Nanobody variants against a Post-SET domain-containing protein

The target was a Post-SET domain-containing protein from Mucoromycota: MPATYTKEDTITDAEAVKKAYKPTHPGLFEVVYAEGSFNSELVASKDYKKDEVIVVVEGTTPGPKKYTSVQVSRDLHIELNSDLVFLNHSCDPSVSLDTDKMQLIANRDIKKGGPLTFFYPSSEWEMDQSFPCWCGAEKCSKSIQGAKYLSAETMDRYYVTSHIRELLNERGPEAAVAPPKKTT

The starting nanobody, numbered sequentially along its chain, was: QVQLQESGGGLVQAGGSLRLSCTTSGFTDDFDINSWFRQAPGEEREFVGAIRWILGIIDYADSVKGRFTISRDNAKNTFYLQMNSLKTEDTAVYYCAAQLPYLGRSRIGDIYWGQGTQVTVSS

Folding the sequences together gives this model.
């Protein structure tokens, strides 16, 4: 069983925070960050081959749709409760999150130290909070709001889970009109 | 409204100590990162230290390592910067910042900044 986050791991003072980072999935992947940066990323701890199952996702709990949750069916969201929460979005993703089998799968060969990223609209119909994307991919969508707001043509370039495929078929080929941006 | 407010700045002699506070209000969720930055006149804002609560790690700039300590009191919605062995080069406006966790976690998350508090270290 890989380790998962719990409420008991909340740190309330500087002395407690001095504990060393402990990956939830040692040997598989870990979180990397730069000193002084607000950014972090999940990177591979070993080489992976294309189509290799990196991990079976375990230790999740159902919860409301929010910034940390992942949509796993038409009406269900879960908390990942592990370093997997640090999977960043990319419009050229290195992995796919298969929410039917709860597996993380390599889209291509990944070297140790390589970033693990997935395409968030592949599982998320409508994001709780949309964001601009700076991933740098050639065909970057630039605004990530969920699959509802992307054309069928765009979505066909990516792996998508079954609930997203069903919702796209029901909506039709044209992207929905995005709501106005939320005020800060 | 989400707000951060620094306090505890002032004038202190070199070798002395000072504790800055950052009180937060209007937040409905826990922070992921609490941090301190500083800016001397005519310079860019520089990193001082940060706590990454989800990961359970803490970073300090090399120039303050061993002298400054960050802590938090959740009951008071406040986090602190304890500054010991102060030097004249520590003179700056000190800013607190907080970031809420976000999915999508490229370089864009809501980062909230305080208004700043002046620290002056005299020789």
């Amino acid at each position: 069983m890989p380790a998962t986050y719990t409420k008991e791991d909340t740190i309330t003072d500087a002395e407690a925070v001095k504990k060393a980072y402990k990956p939830t999935h040692p040997g598989l992947f870990e979180v990397v960050y730069a000193e002084g940066s607000f950014n972090s990323e999940l990177v591979a701890s070993k080489d992976y081959k294309k189509d290799e199952v990196i991990v079976v996702v375990e230790g999740t709990t159902p919860g409301p749709k929010k910034y940390t949750s992942v949509q796993v069916s038409r009406d269900l969201h879960i908390e990942l409760n592990s370093d997997l929460v640090f999977l960043n979005h990319s419009c050229d993703p290195s992995v796919s999150l298969d929410t039917d089998k709860m597996q993380l799968i390599a889209n291509r060969d990944i070297k140790k130290g390589g970033p693990l990223t997935f395409f968030y609209p592949s599982s998320e119909w409508e994001m709780d909070q949309s964001f601009p994307c700076w991933c740098g991919a050639e065909k970057c969508s630039k605004s990530i709001q969920g699959a509802k707001y992307l054309s069928a043509e765009t979505m066909d370039r990516y792996y998508v889970t079954s609930h997203i495929r069903e919702l796209l078929n029901e909506r039709g080929p044209e992207a929905a009109v995005a709501p106005p941006k939320k005020t800060t | 409204q989400v707000q951060l407010q620094e306090s505890g700045g002032g004038l202190v002699q070199a070798g002395g100590s000072l504790r800055l506070s950052c009180t937060t209000s209007g937040f409905t969720d826990d922070f992921d990162i609490n941090s301190w930055f500083r800016q001397a006149p005519g310079e860019e804002r520089e990193f001082v230290g940060a706590i990454r609560w989800i990961l359970g790690i803490i970073d300090y700039a090399d120039s303050v390592k061993g002298r400054f300590t960050i802590s938090r009191d959740n009951a008071k919605n406040t986090f602190y910067l304890q500054m010991n062995s102060l030097k004249t080069e520590d003179t700056a406006v000190y800013y607190c910042a907080a970031q809420l966790p976000y999915l999508g976690r490229s370089r864009i998350g809501d980062i909230y900044w305080g208004q700043g508090t002046q620290v002056t270290v005299s020789s």

All structures and binding effects described here were predicted by computation, and none is an experimental observation.

The first mutation, I57→M in CDR2, was expected to reduce affinity sharply. The isoleucine had rested against the target's Y21 and Y33, and with methionine the binder could not be placed reliably. A branched, less flexible side chain may have suited these rings better. The starting sequence remained the working design.

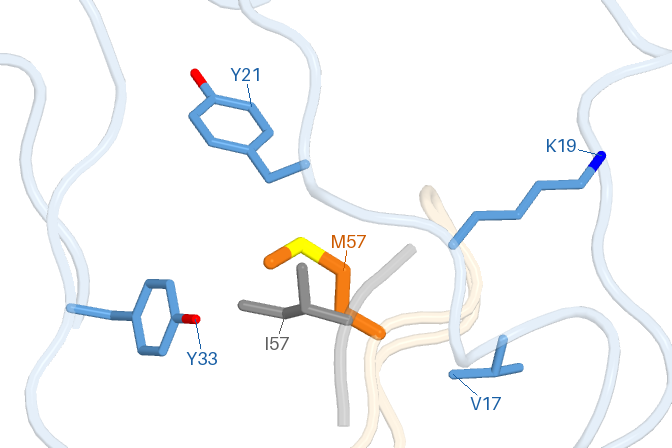
I57→M laid onto the earlier pose near target Y21 and Y33, with the old side chain gray, the new one orange and target residues blue. Throughout, dashed lines are the polar contacts of just the one model drawn; the text goes by what most predictions agree on, which may be fewer bonds.

With R52→Y, also in CDR2, the modelled interface deteriorated. Arginine had lain against target Y33 and hydrogen-bonded to the backbone of A34 and S37, a pattern that a rigid ring with one hydroxyl would probably struggle to copy. The variant gave no dependable pose and was dropped.

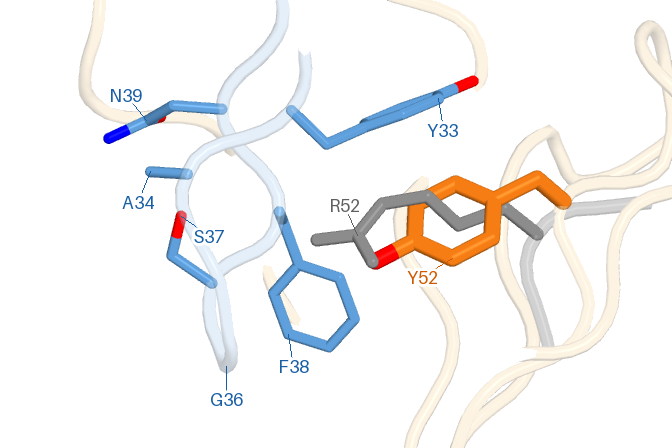
R52→Y beside target Y33, A34 and S37.

Q99→F in CDR3 was expected to reduce affinity greatly and was not kept. Glutamine had been one of several binder side chains around target F38, and its replacement left the binding mode uncertain. Although aromatic rings often pair well, this cluster may have lacked room for another.

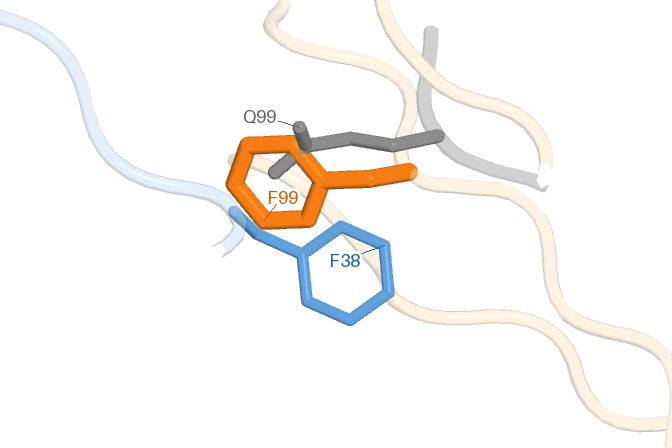
Q99→F laid onto the earlier pose beside target F38.

The modelled interface improved with G56→R in CDR2. Glycine had only grazed the target's I11, V17 and K19, whereas arginine reached target D9 and formed a salt bridge as the pose shifted. Pairing a long cationic side chain with this loop carboxylate plausibly supplied the gain. The variant became the working design.

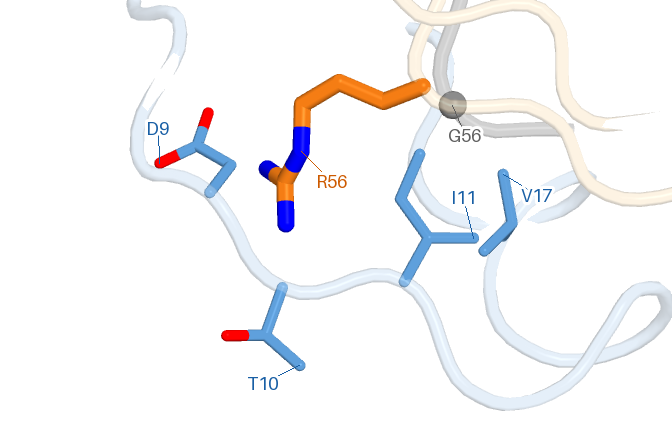
G56→R with target D9, T10, I11 and V17.

Y102→V in CDR3 left predicted affinity about the same and was not adopted. Tyrosine had merely brushed target N88, and valine found no steady partner, suggesting that the ring contributed little here. The binder shifted, bringing its I58 against target A16, while its R56 and D59 lost their packing with target D9 and E35, respectively.

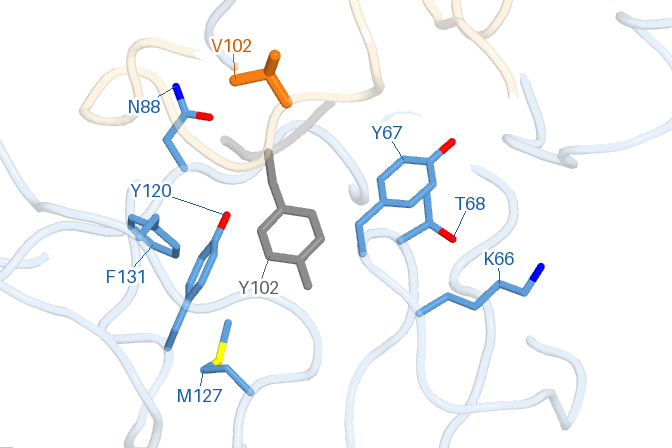
Y102→V near target Y67, N88, Y120 and F131.

G104→H in CDR3 likewise made little difference to the modelled interface. Histidine leaned on target Y67, where glycine had made no lasting contact, but the pose moved and binder R56 and D59 again lost their packing. Gains and losses may have cancelled, and glycine stayed.

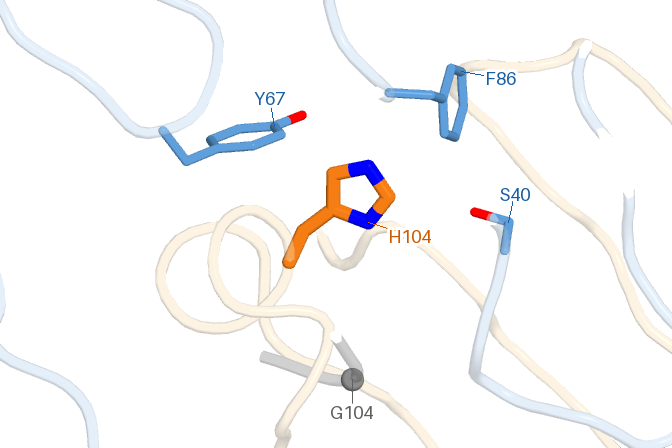
G104→H near target S40, Y67 and F86, with the old binder laid onto the new pose.

D59→N in CDR2 was expected to reduce affinity and was set aside. Aspartate had sat against target E35 despite their shared negative charge, while asparagine only skimmed E35 and Y33. Binder D62 now approached E35, and R56 lost its packing with target D9, so the repulsion may simply have moved to another residue.

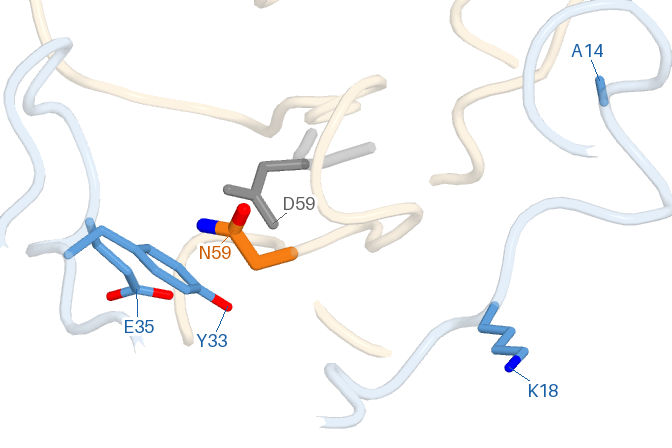
D59→N beside target Y33 and E35.

The modelled interface also deteriorated with R52→L. Leucine met target F86 but could not supply arginine's hydrogen bonds to the A34 and S37 backbone. In the shifted pose, binder L55 lost target Y33. New contacts from binder D29 to target Y67, and from binder F31 to target Y5 and T68, apparently did not compensate, and arginine was retained.

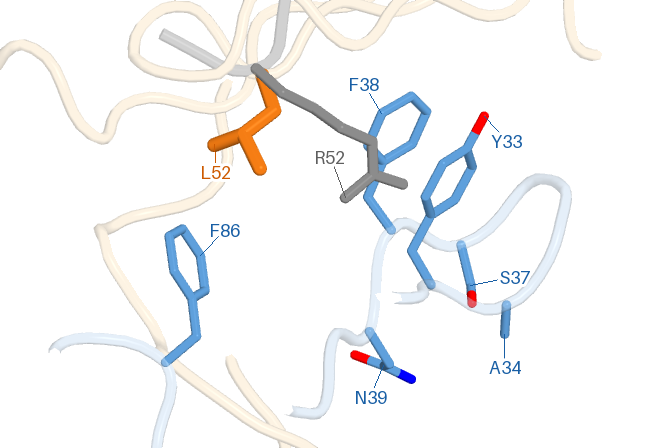
R52→L with target Y33, A34, S37 and F86.

L103→F in CDR3 left expected affinity essentially unchanged. Leucine had made only glancing contact with target F131, and phenylalanine had no stable partner, so the larger ring seemed to have nothing to bury against in this pose. Binder R56 and D59 again lost their packing, and the mutation was not carried forward.

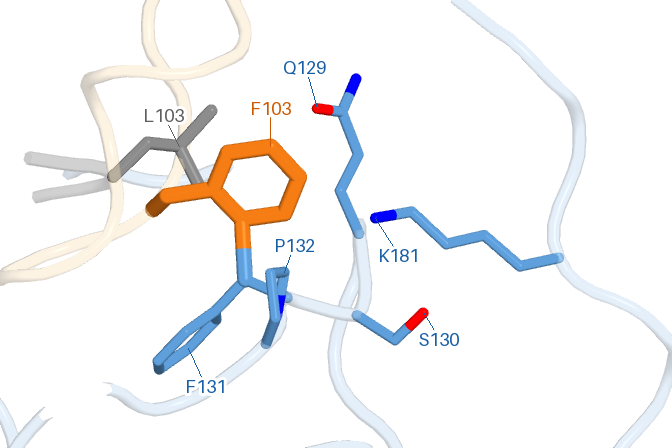
L103→F near target Q129, F131 and P132.

R52→Y, now tried on the design carrying R56, was again expected to reduce affinity. This time tyrosine could be placed, but it only brushed target A34, G36 and S37, without arginine's hydrogen bonds, and binder D59 lost its packing with target E35. Bulk alone seemed insufficient, and the working design stood.

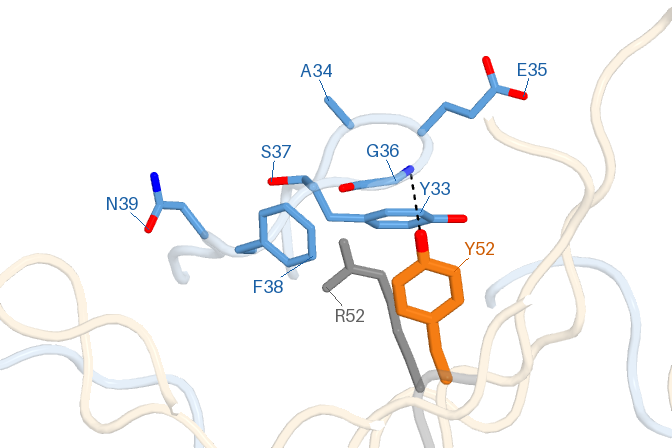
R52→Y beside the target loop from Y33 to N39.

With R56→Y the modelled interface deteriorated severely, and the variant was discarded. Tyrosine could not form the salt bridge to target D9, and no reliable pose emerged. Since glycine had supported a pose without that bridge, the rigid ring may also have been hard to accommodate.

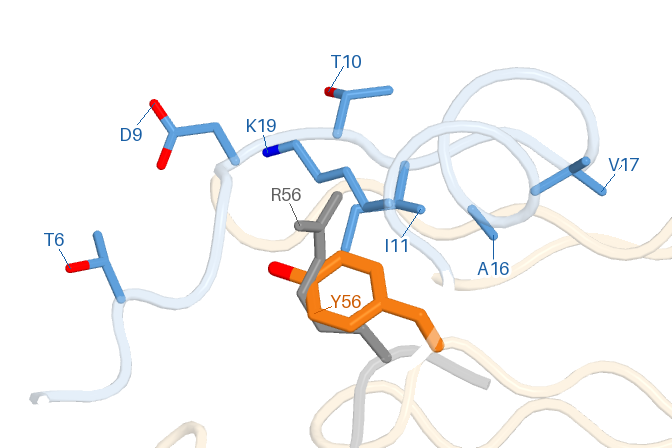
R56→Y near target D9, I11, V17 and K19.

R52→S was expected to reduce affinity steeply and was also rejected. The complex could not be modelled with confidence. Serine was probably too short either to cover target Y33 or to reach the A34 and S37 backbone. Together with tyrosine and leucine, it suggested that this position needed both arginine's length and its hydrogen-bond donors.

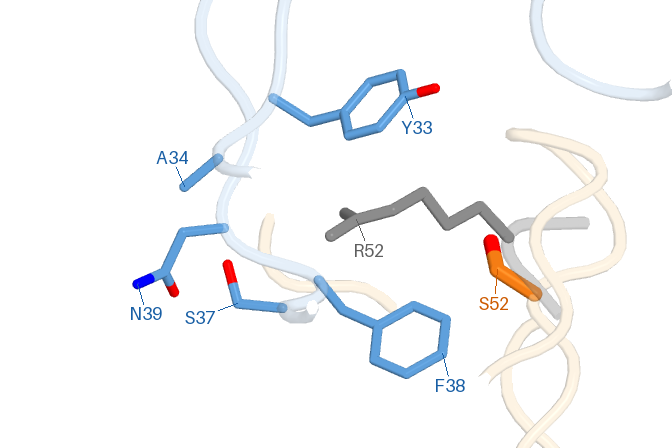
R52→S beside target Y33, A34 and S37.

R105→G in CDR3 was expected to enhance affinity and entered the working design. Arginine had only grazed target N88 and H89, and glycine lay lightly against Y120. The pose shifted, costing binder R56 and D59 their packing with target D9 and E35. The contacts did not explain the gain, though shedding a bulky, little-used side chain may have freed the loop to settle.

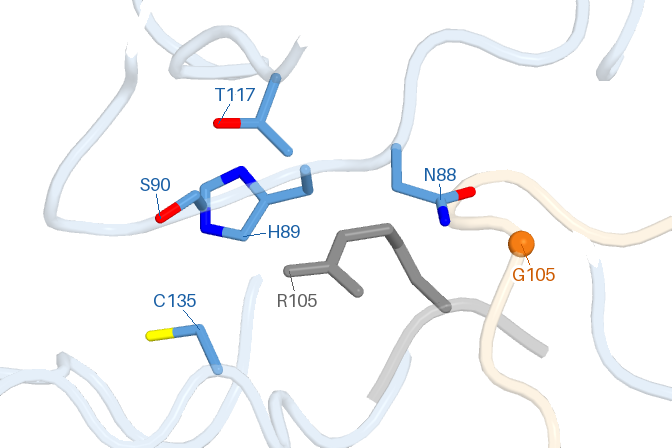
R105→G near target N88, H89 and S90.

After Y102→M the modelled interface was about as good as before. Tyrosine by now rested on target F131, whereas methionine made only marginal contact with Y67. As with valine, losing the ring cost little, which suggested a tolerant position. Tyrosine was kept.

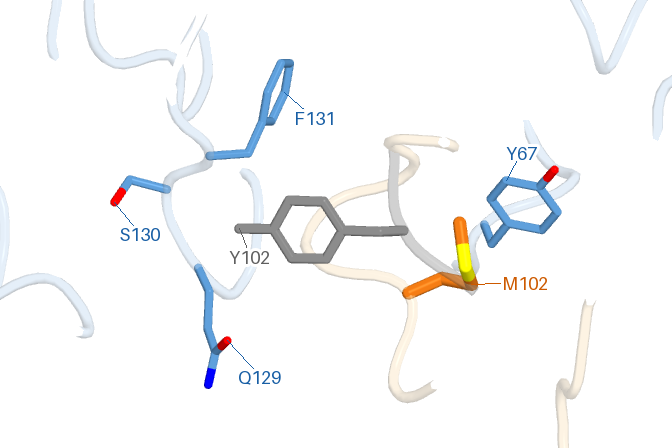
Y102→M with target Y67, Q129 and F131.

With Q99→K the modelled interface improved greatly, and the variant became the working design. Lysine preserved glutamine's contact with target F38 and added a hydrogen bond to that residue's backbone. Unlike phenylalanine, its slender chain could presumably run along the ring and deliver a donor beyond it. The pose shifted as well: binder Y102 met target Y67, and binder L103 lay against T68 and formed a main-chain hydrogen bond with Y67. Contacts from binder I58 to target A14 and from binder P101 to target Y67 were lost.

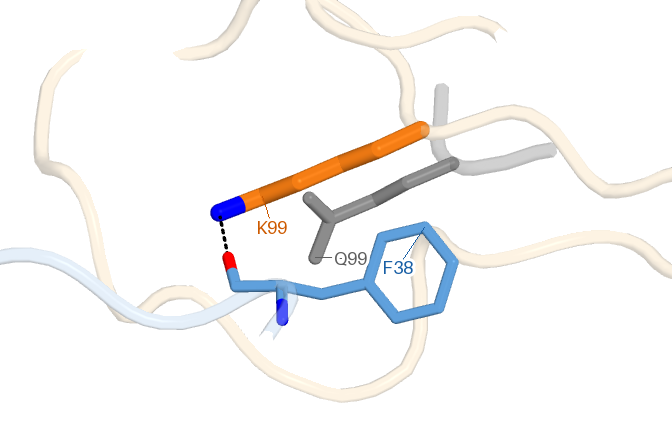
Q99→K beside target F38.

L103→D was expected to reduce affinity and was not kept. Leucine had by this stage nestled among target T68, V70, V85, F118 and Y120, with its backbone hydrogen-bonded to Y67 and Y120. Aspartate held no steady contact, probably because burying a charge in this largely nonpolar pocket was costly. As the pose moved, binder G104 lost its hydrogen bonds to target V85 and Y120, and binder S106 left target N39. New contacts, including a salt bridge from binder D30 to target K7, did not appear to cover the loss.

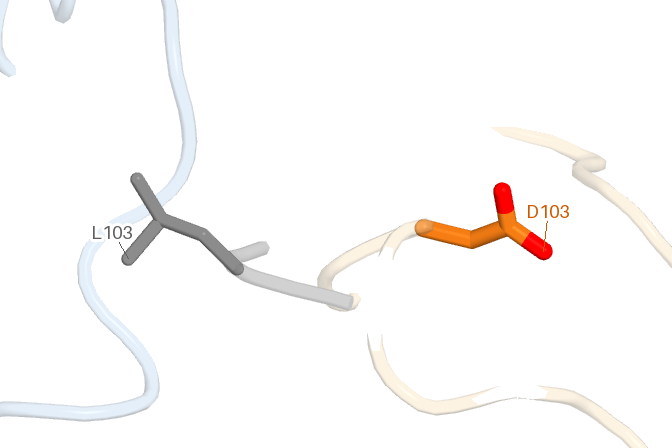
L103→D, with the old binder laid onto the new pose and no target residue drawn.

The modelled interface deteriorated with I111→A in CDR3, so isoleucine stayed. Alanine still touched target F38 but presumably covered less of the ring. Binder G105 and S106 lost backbone hydrogen bonds to target S40 and N88, respectively, although binder L100 and Y102 gained contacts with target Y67 and Q129.

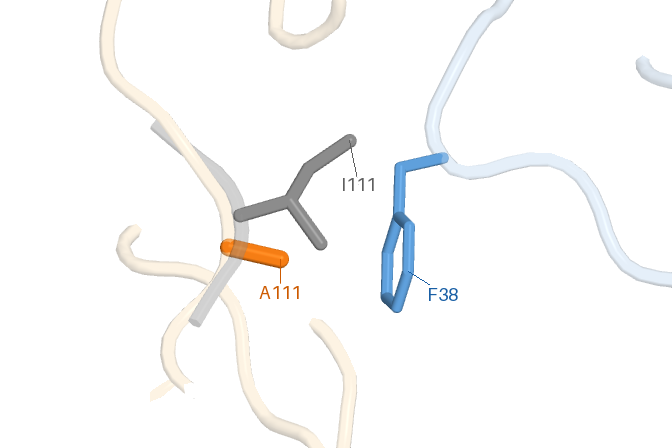
I111→A beside target F38.

The best design combined G56→R + Q99→K + R105→G and was predicted to bind far better than the start, with a confidently modelled interface: QVQLQESGGGLVQAGGSLRLSCTTSGFTDDFDINSWFRQAPGEEREFVGAIRWILRIIDYADSVKGRFTISRDNAKNTFYLQMNSLKTEDTAVYYCAAKLPYLGGSRIGDIYWGQGTQVTVSS

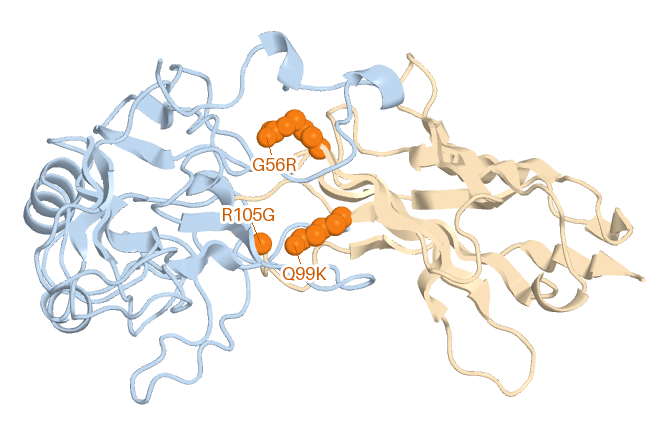
The whole final complex, with the target pale blue, the binder pale orange and the side chains that differ from the start as orange spheres.

Overall, the predictions favored a binder that enclosed target F38, using I33, S35, F37, A97, I111 and W113, with K99 lying along the residue and bonding to its backbone. In CDR2 they favored R52 for target Y33 and the backbone of A34 and S37, together with aliphatic L55 and I57 against target Y21 and Y33. Arginine was the best residue tried at 56, although its contact with target D9 was absent from the final interface.

In CDR3 the predictions favored nonpolar L103 in the pocket around target V70, V85, F118 and Y120, followed by G104, G105 and S106, which hydrogen-bonded to target V85, Y120, S40 and N88. Binder position 102 was tolerant in the poses where it was varied. The changes to avoid were replacing R52, placing an aromatic ring at 56 or 99, methionine at 57, asparagine at 59 or an acid at 103, and trimming I111 to alanine.